# Tuning a nanobody against an AP2/ERF family transcription factor

The starting design is a 112-residue nanobody (VHH) modelled against the loops and strands of an AP2/ERF family transcription factor from Enterobacterales. All structures and binding changes here come from computer prediction, not laboratory measurement.

Target sequence: MRNSISLIELKRLLHYDHDTGVFTRKISWKNTHPVGSIVGVVDRDGYLKAVVKGKTYLLHRLAWFYVHGSWPVGTIDHIDLDKQNNKIANLRDISFSCNLRNRKKRKNNKSGYKGVCWSNKGAGWRASICVNKKITYLGTFANKEDAALAYDRAAILLHGEYARLNFAGERGHENA

Starting nanobody: EVQLVESGGGLVQAGGSLRLSCVASGITLKDNNLAWYRQPPGNERDWVATILLKYTSYADSVKGRFTVSRDNAKNTLYLQMNSLEPEDTATYYCWDYNYDIWGQGTLVTVSS

Here is the predicted structure of the unmutated complex.
Amino acid sequence: MRNSISLIELKRLLHYDHDTGVFTRKISWKNTHPVGSIVGVVDRDGYLKAVVKGKTYLLHRLAWFYVHGSWPVGTIDHIDLDKQNNKIANLRDISFSCNLRNRKKRKNNKSGYKGVCWSNKGAGWRASICVNKKITYLGTFANKEDAALAYDRAAILLHGEYARLNFAGERGHENA
Amino acid sequence: EVQLVESGGGLVQAGGSLRLSCVASGITLKDNNLAWYRQPPGNERDWVATILLKYTSYADSVKGRFTVSRDNAKNTLYLQMNSLEPEDTATYYCWDYNYDIWGQGTLVTVSS
């Protein structure tokens, strides 16, 4: 578990409404954040976020934690693609977050392809994919495009209709 | 240059209604976390209502009597106040949480 707010503390400070997806304060903070006020602001990427006890949280992740009692294993996805709809029924934990979200968090990933990064030890482009919450090695390739194809083949077999491929493929599917 | 300007306050009899407006300039209210506060004479500012996107929340003392709303085309936040009581007498302020900016206030006086 990361150094983050405890569930007890989160539920002491905030109330989460399952039917609206909205957080409201249970404890006032200064005279500008009173009990009952709505928590959050829309960020530049369209997500709702808030500062809670000095740390910034994405509200869809807080909603998951609030309801399930544990942090999501992977990236939380909005089923209806509305980044501001944080109803728990609209959230899913994509265990295969090794794709887009992990690439963003790994700022030095220079391949430009999902699941592909340079490996100094392997002296080549390593392809990997998340299987059952574990990173699975797919091979090391001289060309990053070959590594990206290996990822795409594994993604199709593993993710089916949710597969998001490096090369625009008819087997890829984006949920609405 | 960023400004919030409240209007619509005044003297009203108990049981009456008023609609307050808060017009923004220099910013767009559409996606912002917005609130109404009020400061009764000699007291601290109290929260009244919040609106974020389509969601609203109200202080217990005003639930069922007050309605917060926003007109994005007019870049204006509203507070519809019905069934007013003398304890609703206060200076009413709008607040944009995103920019931490307050209006100058509009006085509402509710007489018995």

Numbering runs sequentially along each chain, not by an antibody scheme. The nanobody sits mainly on target residues T32 to V42. Binder N33, Y37 and S57 hydrogen-bond to the backbone of this stretch, W47 rests against it, and T50, L52 and S57 surround target I38. CDR3 touches target T32, H33 and V41, while CDR2 also reaches target T20, V22, L48 and Q84. Each trial mutates the best design so far.

## 1. L53H

L53H changes a CDR2 leucine that rests against target L48 and Q84. It likely makes the nanobody a far looser binder than the starting design, according to the prediction. No reliable binding pose emerges, perhaps because a polar ring suits the surface around target L48 poorly.

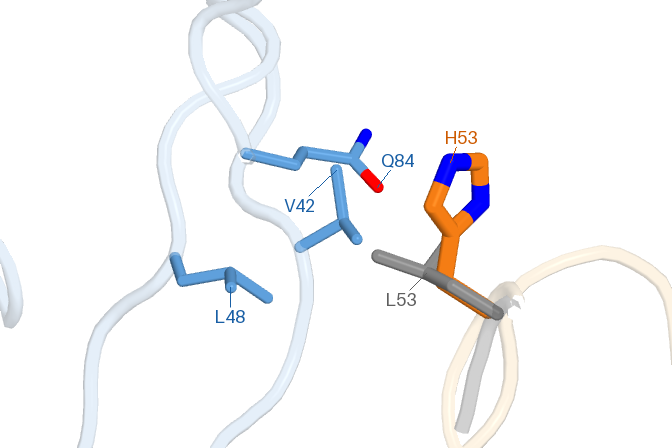
L53H beside target V42, L48 and Q84, with the old side chain gray, the new one orange and target residues blue. Dashes in these pictures mark polar contacts in a single prediction; the text follows the consensus of the predictions, so the two can differ.

## 2. Y97E

Binder Y97, in CDR3, lies against target H33 and V41. The Y97E variant gains predicted affinity and becomes the best design so far. The glutamate still touches V41, hydrogen-bonds to H33 and forms a salt bridge with target R25. Pairing with that positive charge probably explains the gain.

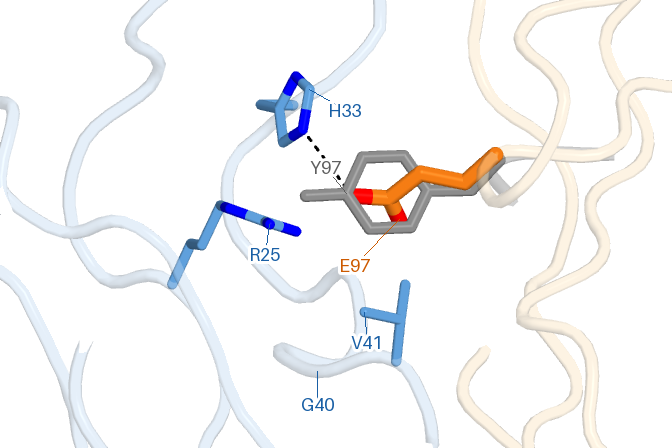
Y97E with target R25, H33, G40 and V41.

## 3. L52I

In the best design so far, binder L52 in CDR2 contacts target I38, G40 and L48. The prediction for L52I is a large setback. The variant cannot be placed with confidence. Isoleucine is similarly hydrophobic but branches closer to the backbone, which suggests that shape matters here.

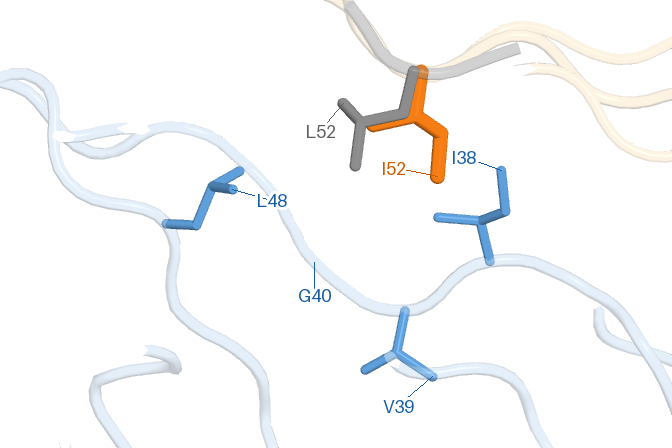
L52I with target I38, V39, G40 and L48.

## 4. N33G/T56Y/S57D

Binder N33, in CDR1, hydrogen-bonds to the backbone of target I38 and G40. In CDR2, T56 only grazes I38, while S57 leans on it and bonds to the backbone of target G36. N33G/T56Y/S57D appears highly detrimental to modelled binding, and the pose becomes uncertain. Lost backbone bonds are a plausible cause, but no single mutation can be blamed.

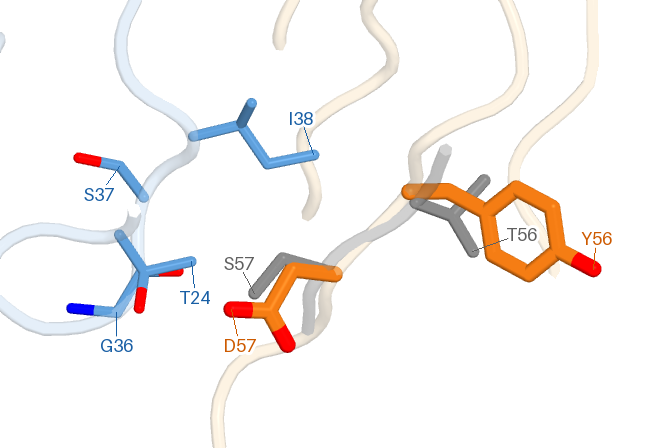
S57D and T56Y, laid onto the earlier design's pose, with target T24, G36, S37 and I38.

## 5. W95Y

Binder W95, in CDR3, sits against target T32. The W95Y variant is predicted to bind more strongly than the best design so far and is carried forward. Tyrosine keeps the T32 contact, while binder Y37 and Y55 lose their packing against target T32 and T20, respectively. The smaller ring may fit more easily, but the contacts do not explain the gain.

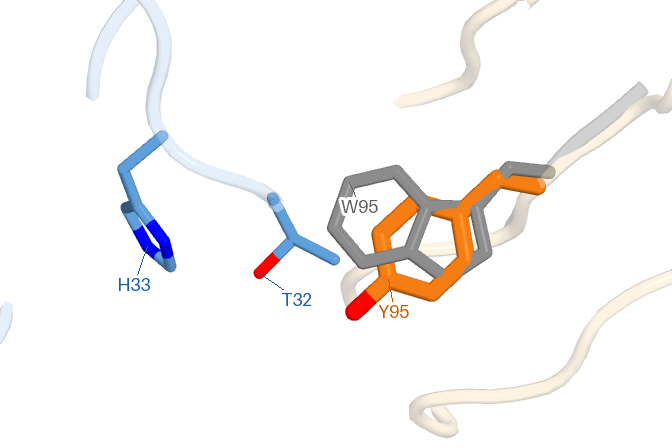
W95Y with target T32 and H33.

## 6. K54R

Binder K54, in CDR2, has no consistent contact with the target. K54R is expected to make binding neither tighter nor looser, so it is not adopted. Arginine does form a salt bridge with target D82. The cost of shedding water and ordering a flexible side chain may offset that attraction.

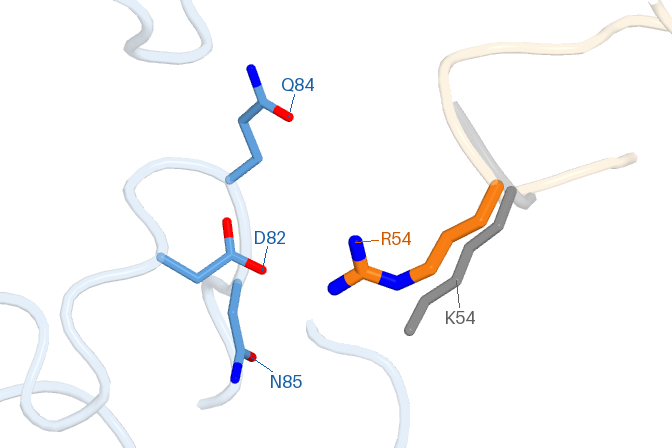
K54R with target D82, Q84 and N85.

## 7. S57N

S57N replaces the serine that bonds to the backbone of target G36 and touches target I38. The variant loses predicted affinity and is dropped. Asparagine makes both of the same contacts, so they do not account for the loss. Its extra bulk may be awkward so near the target backbone.

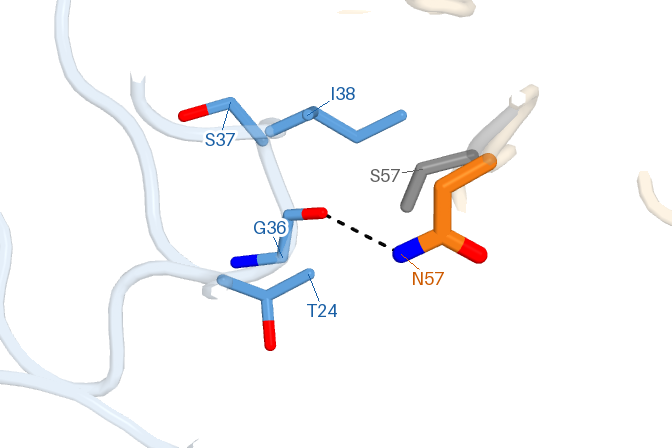
S57N with target T24, G36, S37 and I38.

## 8. L53V

Binder L53 now touches target V42 as well as L48 and Q84. In computed terms, L53V is a setback. Valine keeps only the Q84 contact, apparently being too short to reach the two hydrophobic residues.

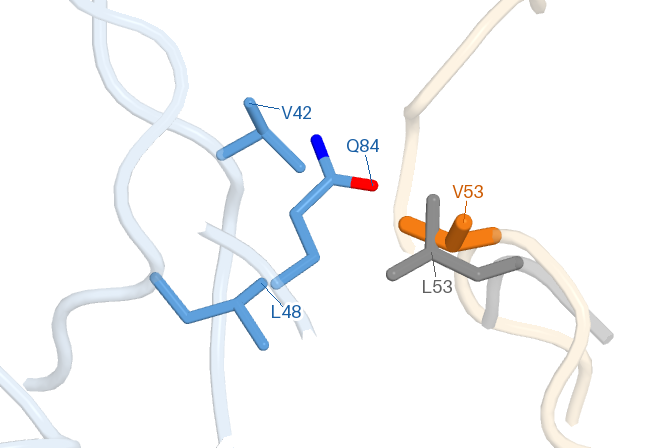
L53V with target V42, L48 and Q84.

## 9. N33L

N33L changes only the asparagine that bonds to the backbone of target I38 and G40. It appears severely detrimental to predicted binding, leaving no dependable pose. Leucine is about the same size, but its side chain cannot form hydrogen bonds, which points to the amide as an anchor.

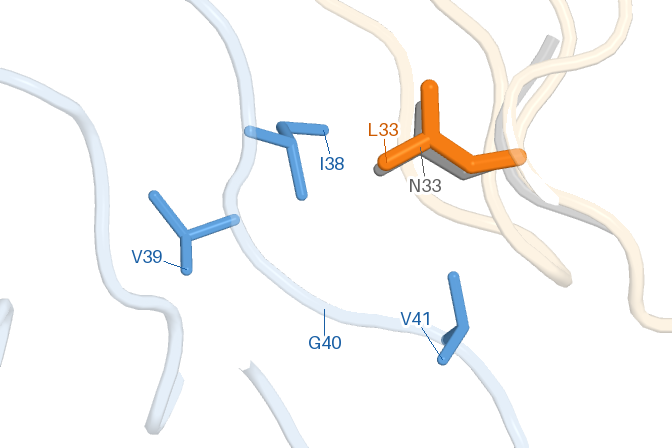
N33L with target I38, V39, G40 and V41.

## 10. Y55V

Binder Y55, in CDR2, lies on target V22 and hydrogen-bonds to the backbone of target T20. The Y55V variant is modelled as a far weaker binder than the best design so far. Valine touches target V22 and I38 but makes no hydrogen bond. Hydrophobic contact alone seems unable to replace the tyrosine's reach and hydroxyl.

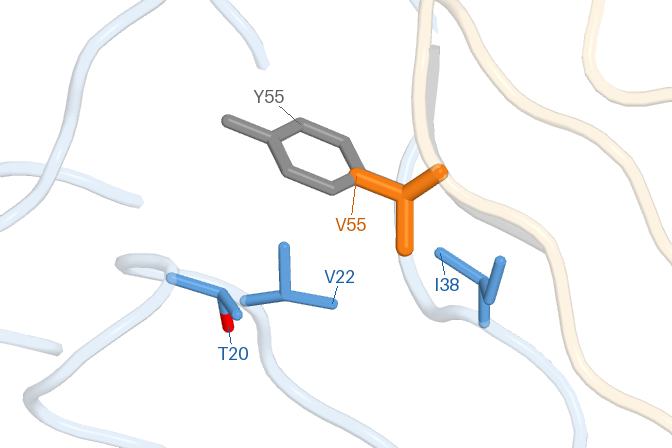
Y55V with target T20, V22 and I38.

## 11. L53W

L53W puts tryptophan in place of the leucine that contacts target V42, L48 and Q84. It is expected to make the nanobody a much looser binder. The ring lies against target D82, Q84 and N85, and binder Y55 regains its packing against target T20. Tryptophan is probably too large for the leucine's place and trades hydrophobic partners for polar ones.

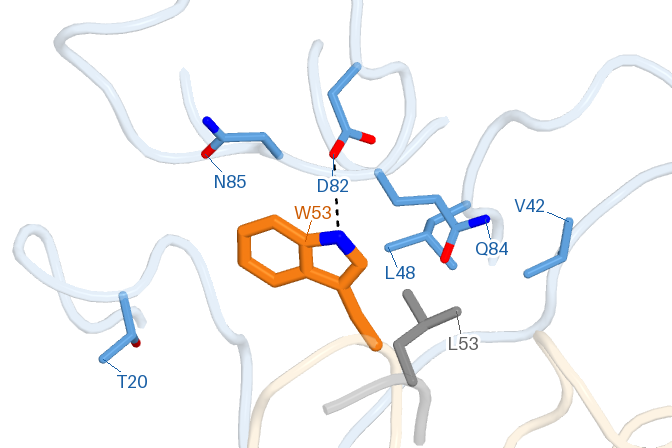
L53W with target T20, V42, L48, D82, Q84 and N85.

## 12. S57G

Binder S57 bonds to the backbone of target G36 and rests against target I38. The S57G variant suffers a large loss of computed affinity. Glycine lacks the bond and only brushes I38, although binder Y55 gains a bond to the backbone of target Q84. Together with S57N, this suggests that the site favors a small hydrogen-bonding side chain.

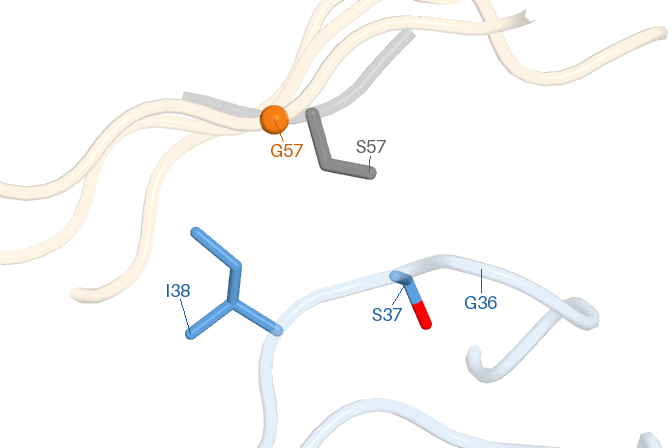
S57G with target G36, S37 and I38.

## 13. D31L/N33T/L52Y

Binder D31, in CDR1, touches target V42. Binder N33 bonds to the backbone of target I38 and G40, and binder L52 contacts both of those and target L48. The predicted result of D31L/N33T/L52Y is a major setback, with no trustworthy pose. The effects cannot be separated, though binder positions 33 and 52 are each sensitive when mutated alone.

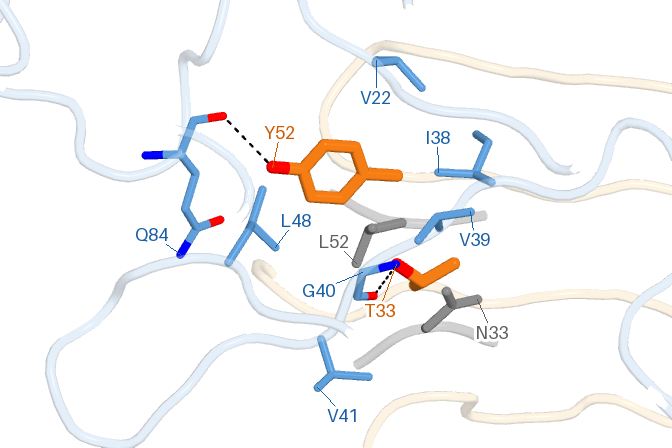
L52Y and N33T with target V22, I38, V39, G40, V41, L48 and Q84.

## 14. T28I/K54R/N98R

Binder T28, in CDR1, and K54 make no lasting target contact, while N98, in CDR3, touches target V41. T28I/K54R/N98R appears beneficial to predicted binding, and all three mutations are carried forward.

Binder R54 forms a salt bridge with target D82, R98 hydrogen-bonds to the backbone of target V42, and I28 finds no regular partner. Binder Y55 gains a bond to the backbone of target Q84, while E97 loses its bond to target H33. Because K54R alone is neutral, the gain probably depends on another mutation or on the combination. The new bond from R98 is a candidate, but it is not tested separately.

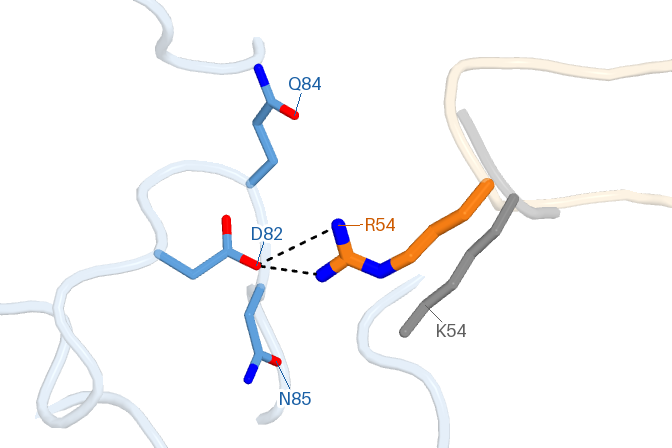
K54R with target D82, Q84 and N85.

## 15. T50I/R54T/S57R

In CDR2, T50 and S57 touch target I38, S57 bonds to the backbone of target G36, and R54 pairs with target D82. The T50I/R54T/S57R variant is predicted to be a much weaker binder than the best design so far. Its placement on the target is unresolved. Crowding near I38 and loss of the salt bridge could both contribute.

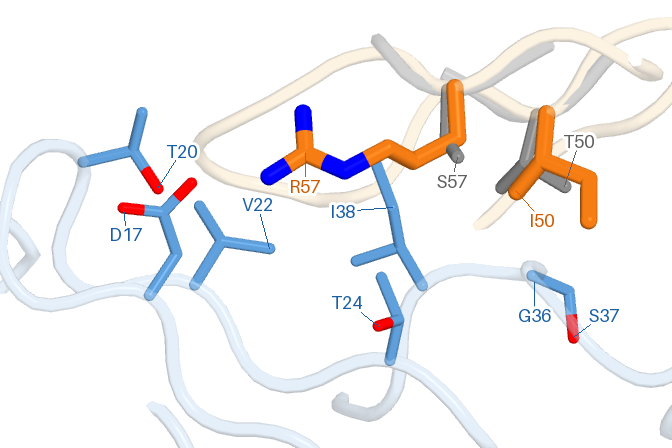
S57R and T50I, laid onto the earlier design's pose, with target D17, T20, V22, T24, G36, S37 and I38.

## 16. T50K

Binder T50 sits against target I38. T50K is expected to loosen binding and is not kept. Lysine touches target S37 and bonds to the I38 backbone, and binder S57 moves its backbone bond from target G36 to I38. Binder E97 now rests against target H33 but loses its salt bridge with target R25. These disturbances may outweigh the lysine's new contacts.

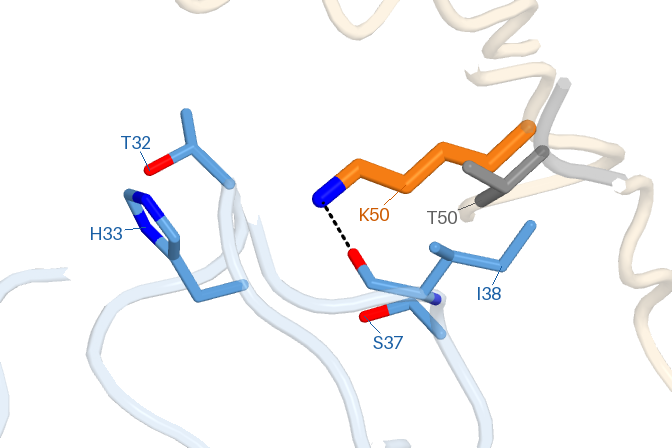
T50K with target T32, H33, S37 and I38.

## The final design

The best design overall comes from trial 14 and carries T28I/K54R/W95Y/Y97E/N98R. Its interface is modelled with confidence, and it is predicted to bind far better than the starting design.

Final nanobody: EVQLVESGGGLVQAGGSLRLSCVASGIILKDNNLAWYRQPPGNERDWVATILLRYTSYADSVKGRFTVSRDNAKNTLYLQMNSLEPEDTATYYCYDERYDIWGQGTLVTVSS

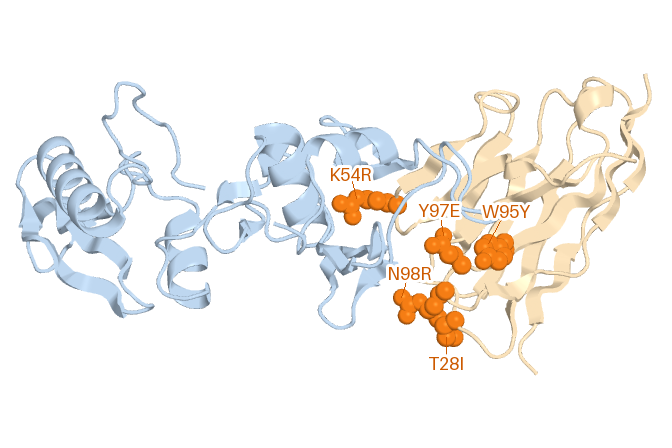
The whole final complex, with the target pale blue, the binder pale orange and the side chains that differ from the start as orange spheres.

## What this target wants

The predictions favor a binder that holds the backbone of target G36, I38 and G40 with compact polar side chains: asparagine at binder position 33 and serine at 57. Beside them, they favor threonine at 50 and leucine at 52 against target I38, leucine at 53 against target V42 and L48, and tyrosine at 55 over target V22. Framework Y37, W47 and W102 also meet the target loop, but are not varied.

In CDR3, the predictions prefer tyrosine at 95 against target T32 and glutamate at 97 opposite target R25. Arginines at binder positions 54 and 98 reach target D82 and the V42 backbone, though a predicted benefit is seen only when they come together with T28I.

The changes to avoid are those that remove backbone hydrogen bonds, alter the size or branching of the two CDR2 leucines, enlarge binder S57 or put lysine at position 50. Even a swap as conservative as L52I carries a large predicted cost.